# Designing an antibody Fv against the molybdopterin synthase sulfur carrier subunit

The target is the bacterial molybdopterin synthase sulfur carrier subunit.

Target sequence (residues cited without a prefix): MTVVNLQYYAQLREQAGKTSEQVVTSAVSLRDLYEELRASHGFSLGADVLKVAVNTEFSAWDRSLRDGDTVVFIPPVAGG

Starting Fv (heavy chain H: and light chain L:, each numbered sequentially): VH: QITLKESGPTLVKPTQTLTLTCTFSGFELSDDDRISSWIRQPPGKALEWLASILEEDFENYNPSLKSRLTVTKDTSKNQVVLTMTNMDPVDTATYYCARLGKKRREYWGQGTLVTVSS VL: DIQMTQSPSSLSTSVGDRVTITCRASQDVGKYLAWYQQKPGKAPKLLIYDKSKLQSGVASRFSGSGSGTDFTFTISSLQPEDVATYFCQQLWILPMTFGQGTKLEIK

Predicted structure:
């Protein structure tokens, strides 16, 4: 189980109804985490159109999670 | 055999600081992949999570109580300590320590009733 | 915070009966749902984790099911030793929160 800090922007913030939260997850990767969050909040965007950053650095979707990571999902700028 | 035991005062006056110690035996706190938690239960009411301390001393607190709580770990004594400031009669509860061990086994202390009254 | 609402608040039934207790989360918690048993004066005991997985050493008459926001706990054939309070817990979004409990008694 890993505790992760989430920050939401744009459409994801609107759909989550909040700007940030902490979650406890058994997900092993950022992609798996996103799919749990998508189910929980009803996000309409798939991971394939997003970029992900961890602790202010862009990351691969297969990165492992660590306690206290701050994760940001970045929607496309041009819309989509 | 793994056991947990809560120790500390059972009677506290309003505004005082409560300090509770959870002592572990049968294993050491230096064991990896372990989470230690404090949970309380007011008489006849639901359990309330207070705080956890994870590997690497990552601390996590219930946001509604965060300003009043501190959790620390002393691996040399196999102890986890909870400090809660500014106690009030509504904080009267049984306080439990718990630990999630390997393979999702949970270990709970017996609990200690803390009464807060003038 | 995620609110956990249990139903019923109390239940009285006979040895051998099937018991069903429900828990509703105010938000989708995925699989991150646990069920506990608590007897008077005792610490809670974990029975079910990840919504449906039976904890080691727990009798097979206990089971859990459901998904998202709606979860069910079942005792297939009530035994005398099952008299207790049962409650759910979500561990998806902090703070972790617990249901108010269902007091189970034998007629």
């Amino acid at each position: 189980m890993t505790v992760v800090n989430l920050q939401y922007y744009a459409q994801l913030r609107e759909q989550a109804g909040k700007t940030s939260e902490q979650v406890v997850t058994s997900a092993v990767s950022l992609r798996d985490l996103y799919e749990e969050l998508r189910a929980s909040h009803g996000f309409s965007l798939g991971a394939d159109v997003l970029k992900v950053a961890v602790n202010t650095e862009f990351s691969a979707w297969d990165r492992s999670l660590r306690d206290g990571d701050t994760v940001v999902f970045i929607p496309p700028v041009a819309g989509g | 055999q793994i056991t947990l035991k809560e120790s500390g005062p059972t009677l506290v006056k309003p505004t005082q600081t409560l300090t509770l110690t959870c002592t572990f035996s049968g294993f050491e706190l230096s064991d990896d992949d372990r989470i230690s938690s404090w949970i309380r239960q007011p008489p006849g009411k639901a359990l309330e999570w207070l705080a956890s301390i994870l590997e690497e001393d990552f601390e996590n607190y219930n946001p509604s109580l965060k300003s009043r709580l501190t959790v620390t770990k002393d691996t040399s004594k196999n102890q986890v300590v909870l400090t809660m400031t500014n106690m009030d009669p509504v904080d009267t509860a049984t306080y439990y320590c718990a630990r999630l061990g390997k393979k999702r086994r949970e270990y709970w202390g017996q609990g200690t009733l803390v009464t807060v009254s003038s | 915070d995620i609110q956990m609402t249990q139903s019923p608040s109390s239940l009285s039934t006979s040895v051998g009966d099937r018991v069903t207790i429900t828990c509703r989360a105010s938000q989708d918690v995925g699989k991150y749902l646990a069920w506990y048993q608590q007897k008077p004066g005792k610490a809670p005991k974990l029975l079910i984790y990840d919504k449906s997985k039976l904890q080691s050493g727990v009798a097979s008459r206990f089971s859990g099911s459901g998904s998202g926001t709606d979860f069910t706990f079942t005792i297939s054939s009530l035994q005398p030793e099952d008299v207790a309070t049962y409650f759910c817990q979500q561990l998806w979004i902090l703070p972790m929160t617990f249901g108010q409990g269902t007091k189970l008694e034998i007629k």

All structures and outcomes here are computed predictions, plausible but untested by experiment.

## The light-chain loops and the Glu21–Thr25 strand

**Problem 1.** H:Leu54 in CDR-H2 grazes Val3 and Asp67, and L:Ile93 in CDR-L3 rests against Glu21. Can H:L54I with L:I93Y be regarded as beneficial for predicted engagement of the target?

Solution. No, it is highly detrimental, and the starting design remains the incumbent, the design on which the next variant is built. No reliable bound structure emerges, so contacts cannot show which substitution is responsible.

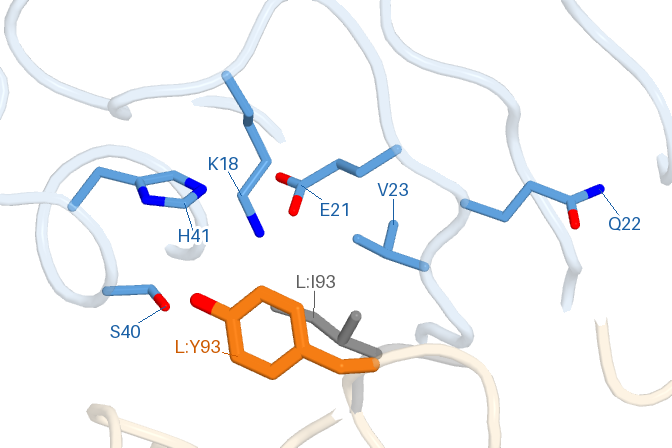
L:I93Y is overlaid on the earlier pose near Glu21 and Val23, with the old side chain gray, the new one orange and target residues blue. The close-ups each come from a single predicted structure, whose polar contacts are dashed; the text follows the consensus of the predictions, so the two can differ.

Problem 2. L:Asp28 in CDR-L1 lies against Ala39 and Ser40, with a backbone hydrogen bond to the latter, while L:Ile93 meets Glu21. Is predicted binding worse or better with L:D28S and L:I93Y?

Solution. Far worse, and the incumbent stays. The Fv again cannot be placed with confidence. Both variants share L:I93Y, which suggests, without isolating it, that a bulky ring fits poorly here.

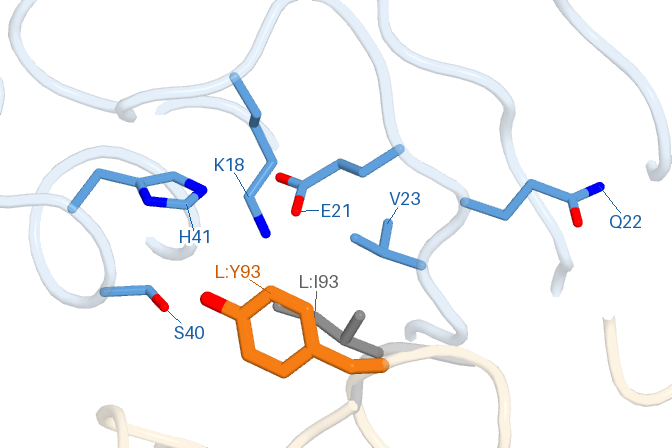
L:I93Y is overlaid on the earlier pose beside Lys18, Glu21 and Ser40.

Problem 3. In CDR-L3, L:Trp92 covers Val23, Val24, Thr25, Glu36, Leu37 and Ser40, and hydrogen-bonds to Ser40. L:Leu94 touches Gln22 and Val24. Their backbones pair with those of Val24 and Gln22, respectively. Do L:W92Q and L:L94Y confer improved recognition in the model?

Solution. No, predicted recognition worsens greatly, and both are dropped. The pose is uncertain, but reshaping both side chains may unsettle the loop's pairing with the target strand.

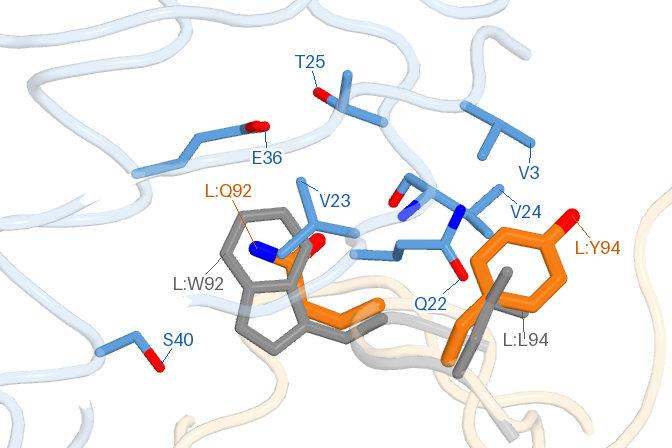
L:W92Q and L:L94Y are overlaid on the earlier pose near Gln22, Val24 and Glu36.

Problem 4. L:D28E lengthens the acidic side chain beside Ala39 and Ser40, and L:L94N replaces the leucine against Gln22 and Val24. Is this variant predicted to be a stronger binder?

Solution. No, it is predicted to be much weaker and is discarded. There is no dependable pose to inspect. A polar amide may suit Val24 less well than leucine, though either substitution could be responsible.

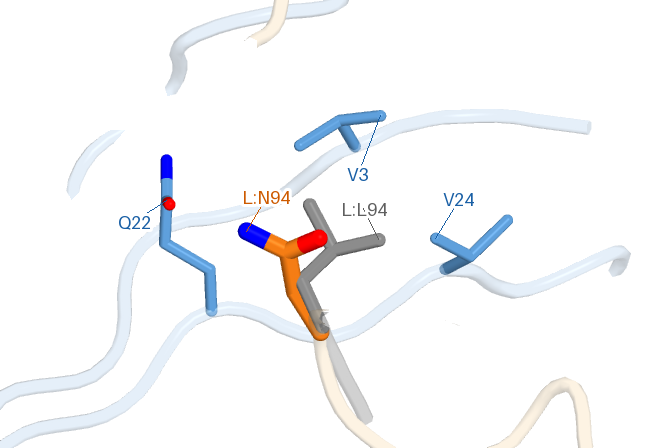
L:L94N is overlaid on the earlier pose beside Val3, Gln22 and Val24.

Problem 5. L:Trp92 spans the target's strand and helix, next to L:Ile93 on Glu21. Can L:W92R with L:I93V be expected to benefit engagement?

Solution. No, the pair is strongly detrimental in the model, so the starting design stands. Without a credible bound structure, the cause remains unresolved.

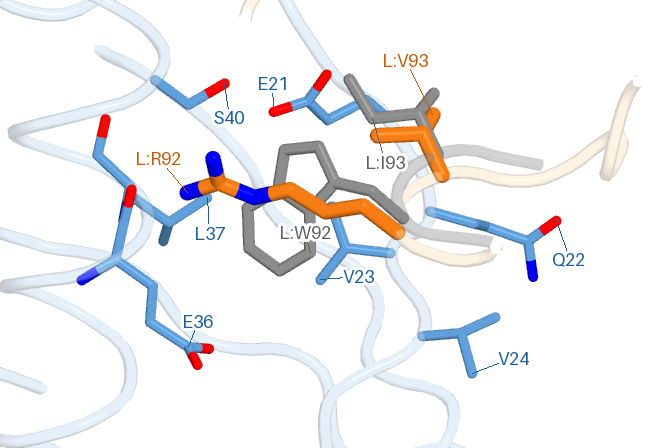
L:W92R and L:I93V are overlaid on the earlier pose near Glu21, Val24 and Glu36.

## Around the target's N-terminus

Problem 6. H:Ile35 in CDR-H1 has no persistent target contact, and H:Leu54 only brushes Val3 and Asp67. Is modelled binding worse or better with H:I35W and H:L54S?

Solution. Better, and this variant becomes the incumbent. H:Trp35 reaches Val3 and Asp67, while H:Ser54 grazes Asp67. L:Leu94 gains contact with Val3, and L:Gln27 loses its hydrogen bond to Ser40. The indole may fill a gap, and serine may suit its acidic neighbour, but the credit cannot be divided.

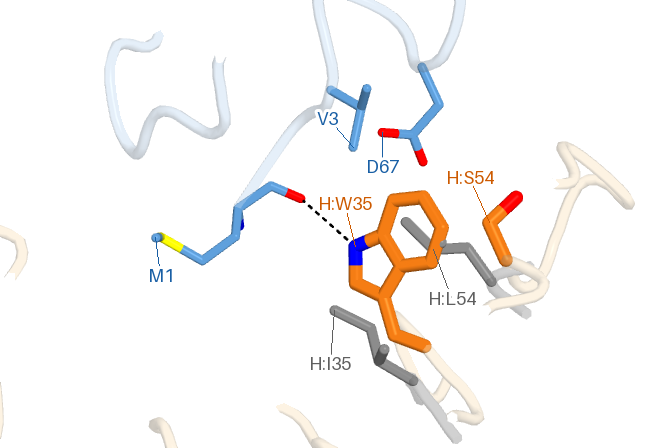
H:I35W and H:L54S are shown with Met1, Val3 and Asp67.

Problem 7. H:Asn60 in CDR-H2 hydrogen-bonds to Gln22. L:Tyr32 in CDR-L1 lies against Met1, Thr25 and Glu36, and hydrogen-bonds to Thr25, Ser26 and Glu36. Do H:N60S and L:Y32R improve predicted recognition?

Solution. No, it worsens, and the incumbent is kept. H:Ser60 makes no lasting contact, L:Arg32 retains only hydrogen bonding to Ser26, and L:Lys31 loses its bond to Ser26. A flexible arginine probably cannot reproduce the ring's fit.

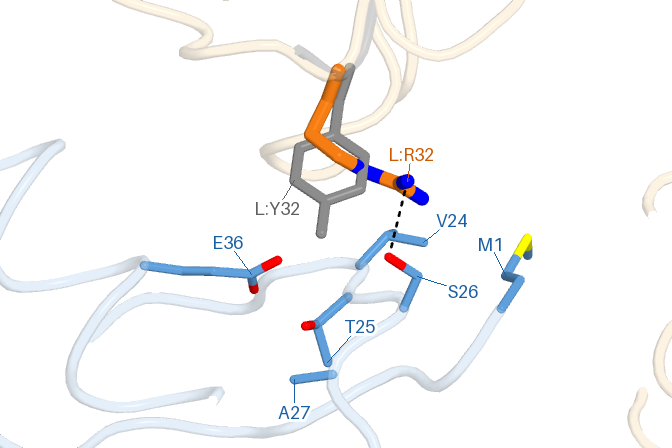
L:Y32R is shown with Met1, Thr25, Ser26 and Glu36.

Problem 8. H:N60S alone shortens the side chain that hydrogen-bonds to Gln22. Is this variant expected to be a stronger binder?

Solution. Yes, it is predicted to be stronger and becomes the incumbent. H:Ser60 gives up the bond without replacing it, so the contacts do not explain the gain. The result does point to L:Y32R as the liability in the previous variant.

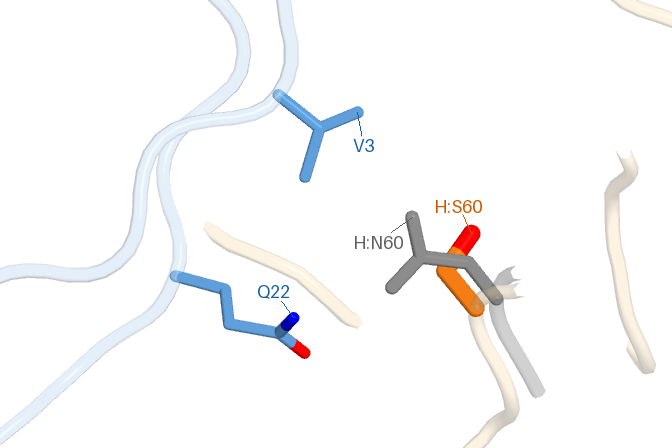
H:N60S is shown with Val3 and Gln22.

Problem 9. H:Leu100 in CDR-H3 skims Met1, and L:Leu91 in CDR-L3 contacts Met1 and Val24. Can H:L100I with L:L91I be regarded as beneficial for predicted engagement?

Solution. No, the pair is essentially inconsequential and is not kept. H:Ile100 has no stable contact, while L:Ile91 keeps Met1 but loses Val24. The lost contacts seem to contribute little.

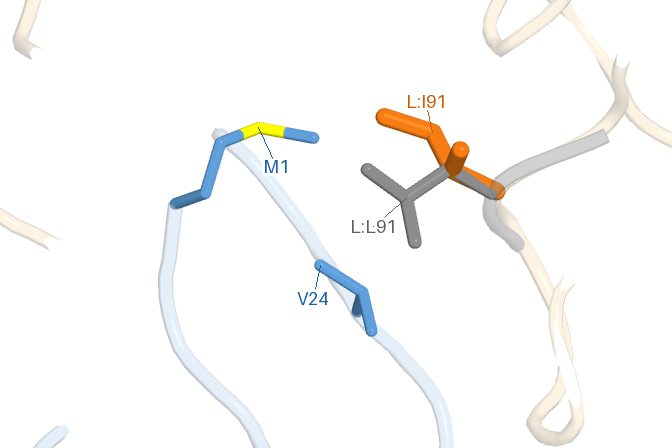
L:L91I is shown with Met1 and Val24.

Problem 10. In the incumbent's model, H:Trp35 now sits against Met1 and Val24. Is predicted binding worse or better with H:W35L?

Solution. Neither; it is about unchanged, and tryptophan stays. H:Leu35 contacts Val3, and H:Ser54 settles against Asp67. A smaller hydrophobic side chain apparently serves as well in this background.

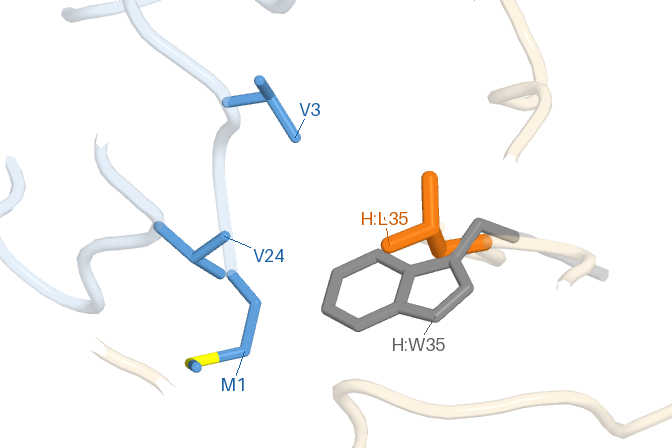
H:W35L is shown with Met1, Val3 and Val24.

Problem 11. L:Tyr32 links Met1, Thr25, Ser26 and Glu36, while L:Ile93 leans on Glu21. Do L:Y32R and L:I93V confer improved recognition in the model?

Solution. No, predicted recognition worsens, and neither is kept. L:Arg32 forms a salt bridge with Glu36 and hydrogen-bonds to Ser26 and the Val24 backbone. L:Val93 only skims Glu21, Gln22 and Val23. L:Gln27 gains a bond to Lys18, while L:Lys31 loses its bond to Ser26. The new polar contacts seemingly cannot repay the lost packing.

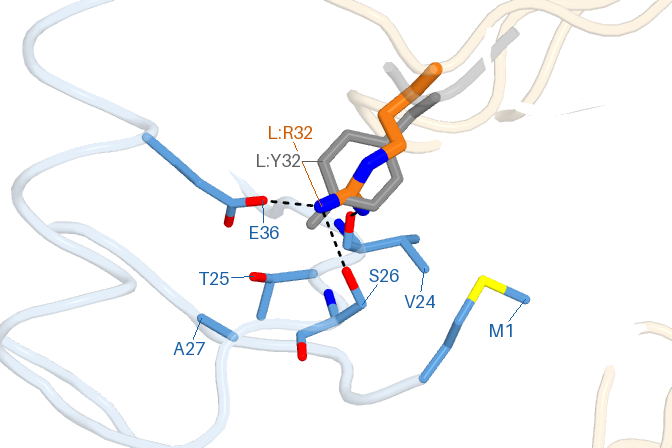
L:Y32R is shown with Val24, Ser26 and Glu36.

Problem 12. H:R34Y replaces a CDR-H1 arginine that hydrogen-bonds to the Met1 backbone, and H:W35L replaces the indole against Met1 and Val24. Is this variant predicted to bind more strongly?

Solution. No, it is expected to bind about as well, so the incumbent stays. H:Tyr34 makes no sustained contact, and H:Leu35 meets Val3. Gains elsewhere may compensate: H:Ser54 contacts Asp67, H:Arg104 contacts Met1, and H:Glu56 forms a salt bridge with Arg66.

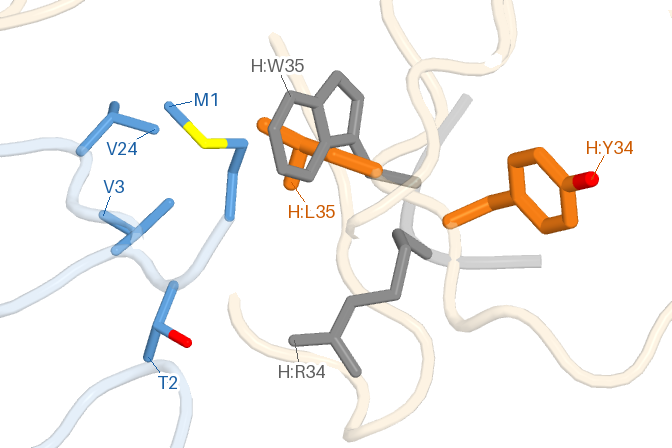
H:R34Y and H:W35L are shown with Met1, Thr2, Val3 and Val24.

## Near the acidic residues Glu21, Glu36 and Asp67

Problem 13. H:Glu56 in CDR-H2 lies near the similarly charged Asp67. L:Trp92 contacts Val23, Glu36, Leu37 and Ser40, and hydrogen-bonds to Ser40 and the Val24 backbone. Can H:E56S with L:W92R be expected to benefit engagement?

Solution. Yes, the pair is predicted to be beneficial and gives the new incumbent. H:Ser56 lightly touches Asp67. L:Arg92 keeps the backbone pairing with Val24, adds hydrogen bonding to that backbone and forms a salt bridge with Glu36. L:Gln27 gains a bond to Lys18, while L:Asp28 loses its backbone bond to Ser40.

Better charge matching at either site may explain the gain. Since L:W92R fares very poorly in Problem 5, its value probably depends on the accompanying residues, such as L:Ile93 or the altered heavy chain.

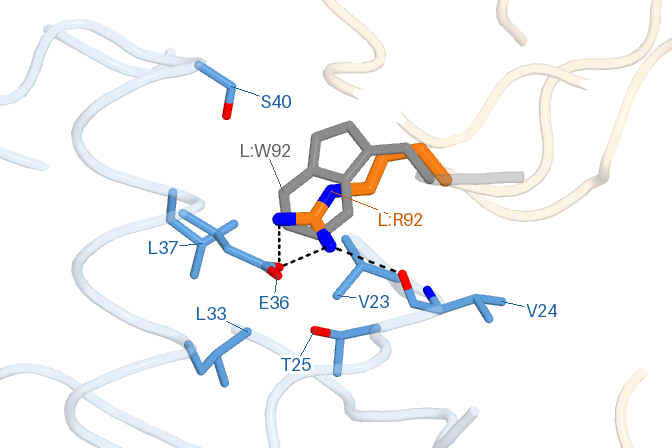
L:W92R is shown with Val24, Glu36, Leu37 and Ser40.

Problem 14. L:Tyr32 still contacts Met1, Thr25, Ser26 and Glu36. Is computed binding worse or better with L:Y32A?

Solution. Worse, so tyrosine stays. L:Ala32 has no consistent contact, and L:Lys31 again loses its bond to Ser26. The tyrosine probably both grips the target and helps position its neighbour.

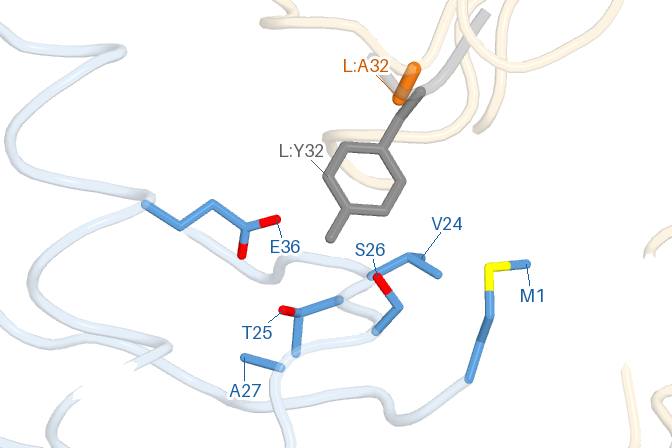
L:Y32A is shown with Met1, Thr25, Ser26 and Glu36.

Problem 15. H:Trp35 now rests on Val3, and L:Tyr32 holds its network from Met1 to Glu36. Do H:W35L and L:Y32R improve predicted recognition?

Solution. No, it worsens sharply, and the incumbent stands. H:Leu35 has no lasting contact, and L:Arg32 touches only Met1. L:Lys31 loses Ser26 and L:Leu94 loses Val3, while L:Arg92 trades its added bond to the Val24 backbone for bonding to Ser40. H:W35L, neutral earlier, may be harder to tolerate once the aromatic rings at both L:32 and L:92 are gone.

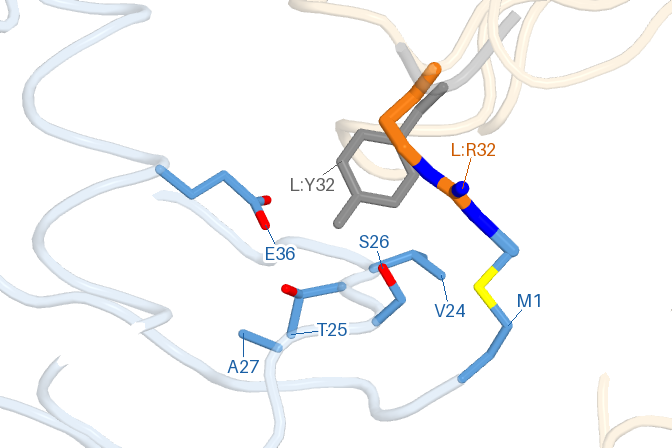
L:Y32R is shown with Met1, Val24, Ser26 and Glu36.

Problem 16. L:Ile93 now makes only glancing contact with Lys18, Glu21, Gln22 and Val23. Is the L:I93L variant predicted to be a stronger binder?

Solution. No, it is predicted to be weaker and is dropped. L:Leu93 sits against Glu21 and Val23, and H:Trp35 gains a hydrogen bond to the Met1 backbone, so contacts do not account for the loss. Isoleucine's particular shape may help hold the loop between its backbone-paired neighbours.

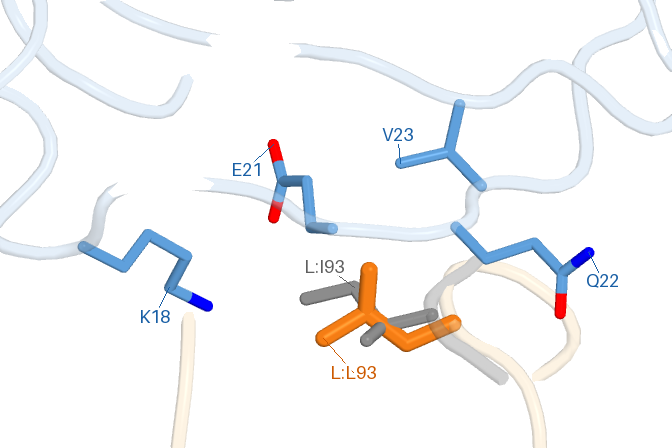
L:I93L is shown with Lys18, Glu21, Gln22 and Val23.

## The whole interface

The best design is the variant from Problem 13, carrying H:I35W, H:L54S, H:E56S, H:N60S and L:W92R. Its interface is modelled with confidence, and its predicted binding is far better than the starting design's.

Final sequence: VH: QITLKESGPTLVKPTQTLTLTCTFSGFELSDDDRWSSWIRQPPGKALEWLASISESDFESYNPSLKSRLTVTKDTSKNQVVLTMTNMDPVDTATYYCARLGKKRREYWGQGTLVTVSS VL: DIQMTQSPSSLSTSVGDRVTITCRASQDVGKYLAWYQQKPGKAPKLLIYDKSKLQSGVASRFSGSGSGTDFTFTISSLQPEDVATYFCQQLRILPMTFGQGTKLEIK

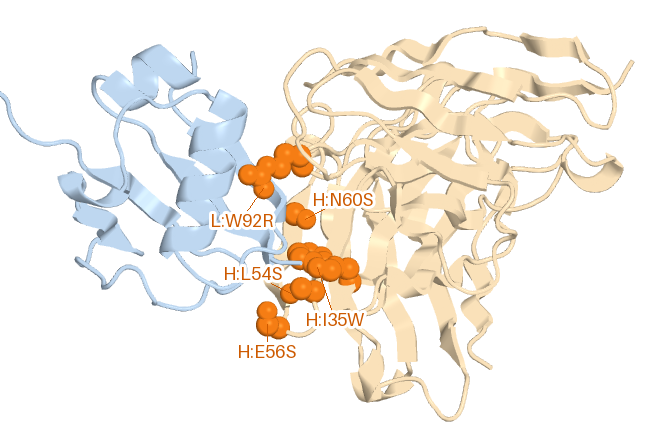
The final complex is shown with the target pale blue, the binder pale orange and side chains that differ from the start as orange spheres.

The predictions favor a CDR-L3 that pairs with the target strand, through the backbones of L:92 at Val24 and L:94 at Gln22. In the final background, L:Arg92 also complements Glu36, while hydrophobic L:Leu94 covers Val3, Gln22 and Val24. At L:32 they favor tyrosine, which combines ring packing with hydrogen bonds to Thr25, Ser26 and Glu36.

On the heavy chain, they favor hydrophobic cover for Val3 from H:Phe58 and H:Trp35, with leucine an equal alternative at H:35 in an earlier background. Small, neutral serines suit H:54, H:56 and H:60, although only H:N60S shows its benefit in isolation.

The predictions argue against replacing L:Tyr32, even for a salt bridge, and against disturbing L:Ile93, where even leucine does worse. Substitutions at L:Asp28 and L:Leu94 also call for caution, though the evidence there comes only from paired changes.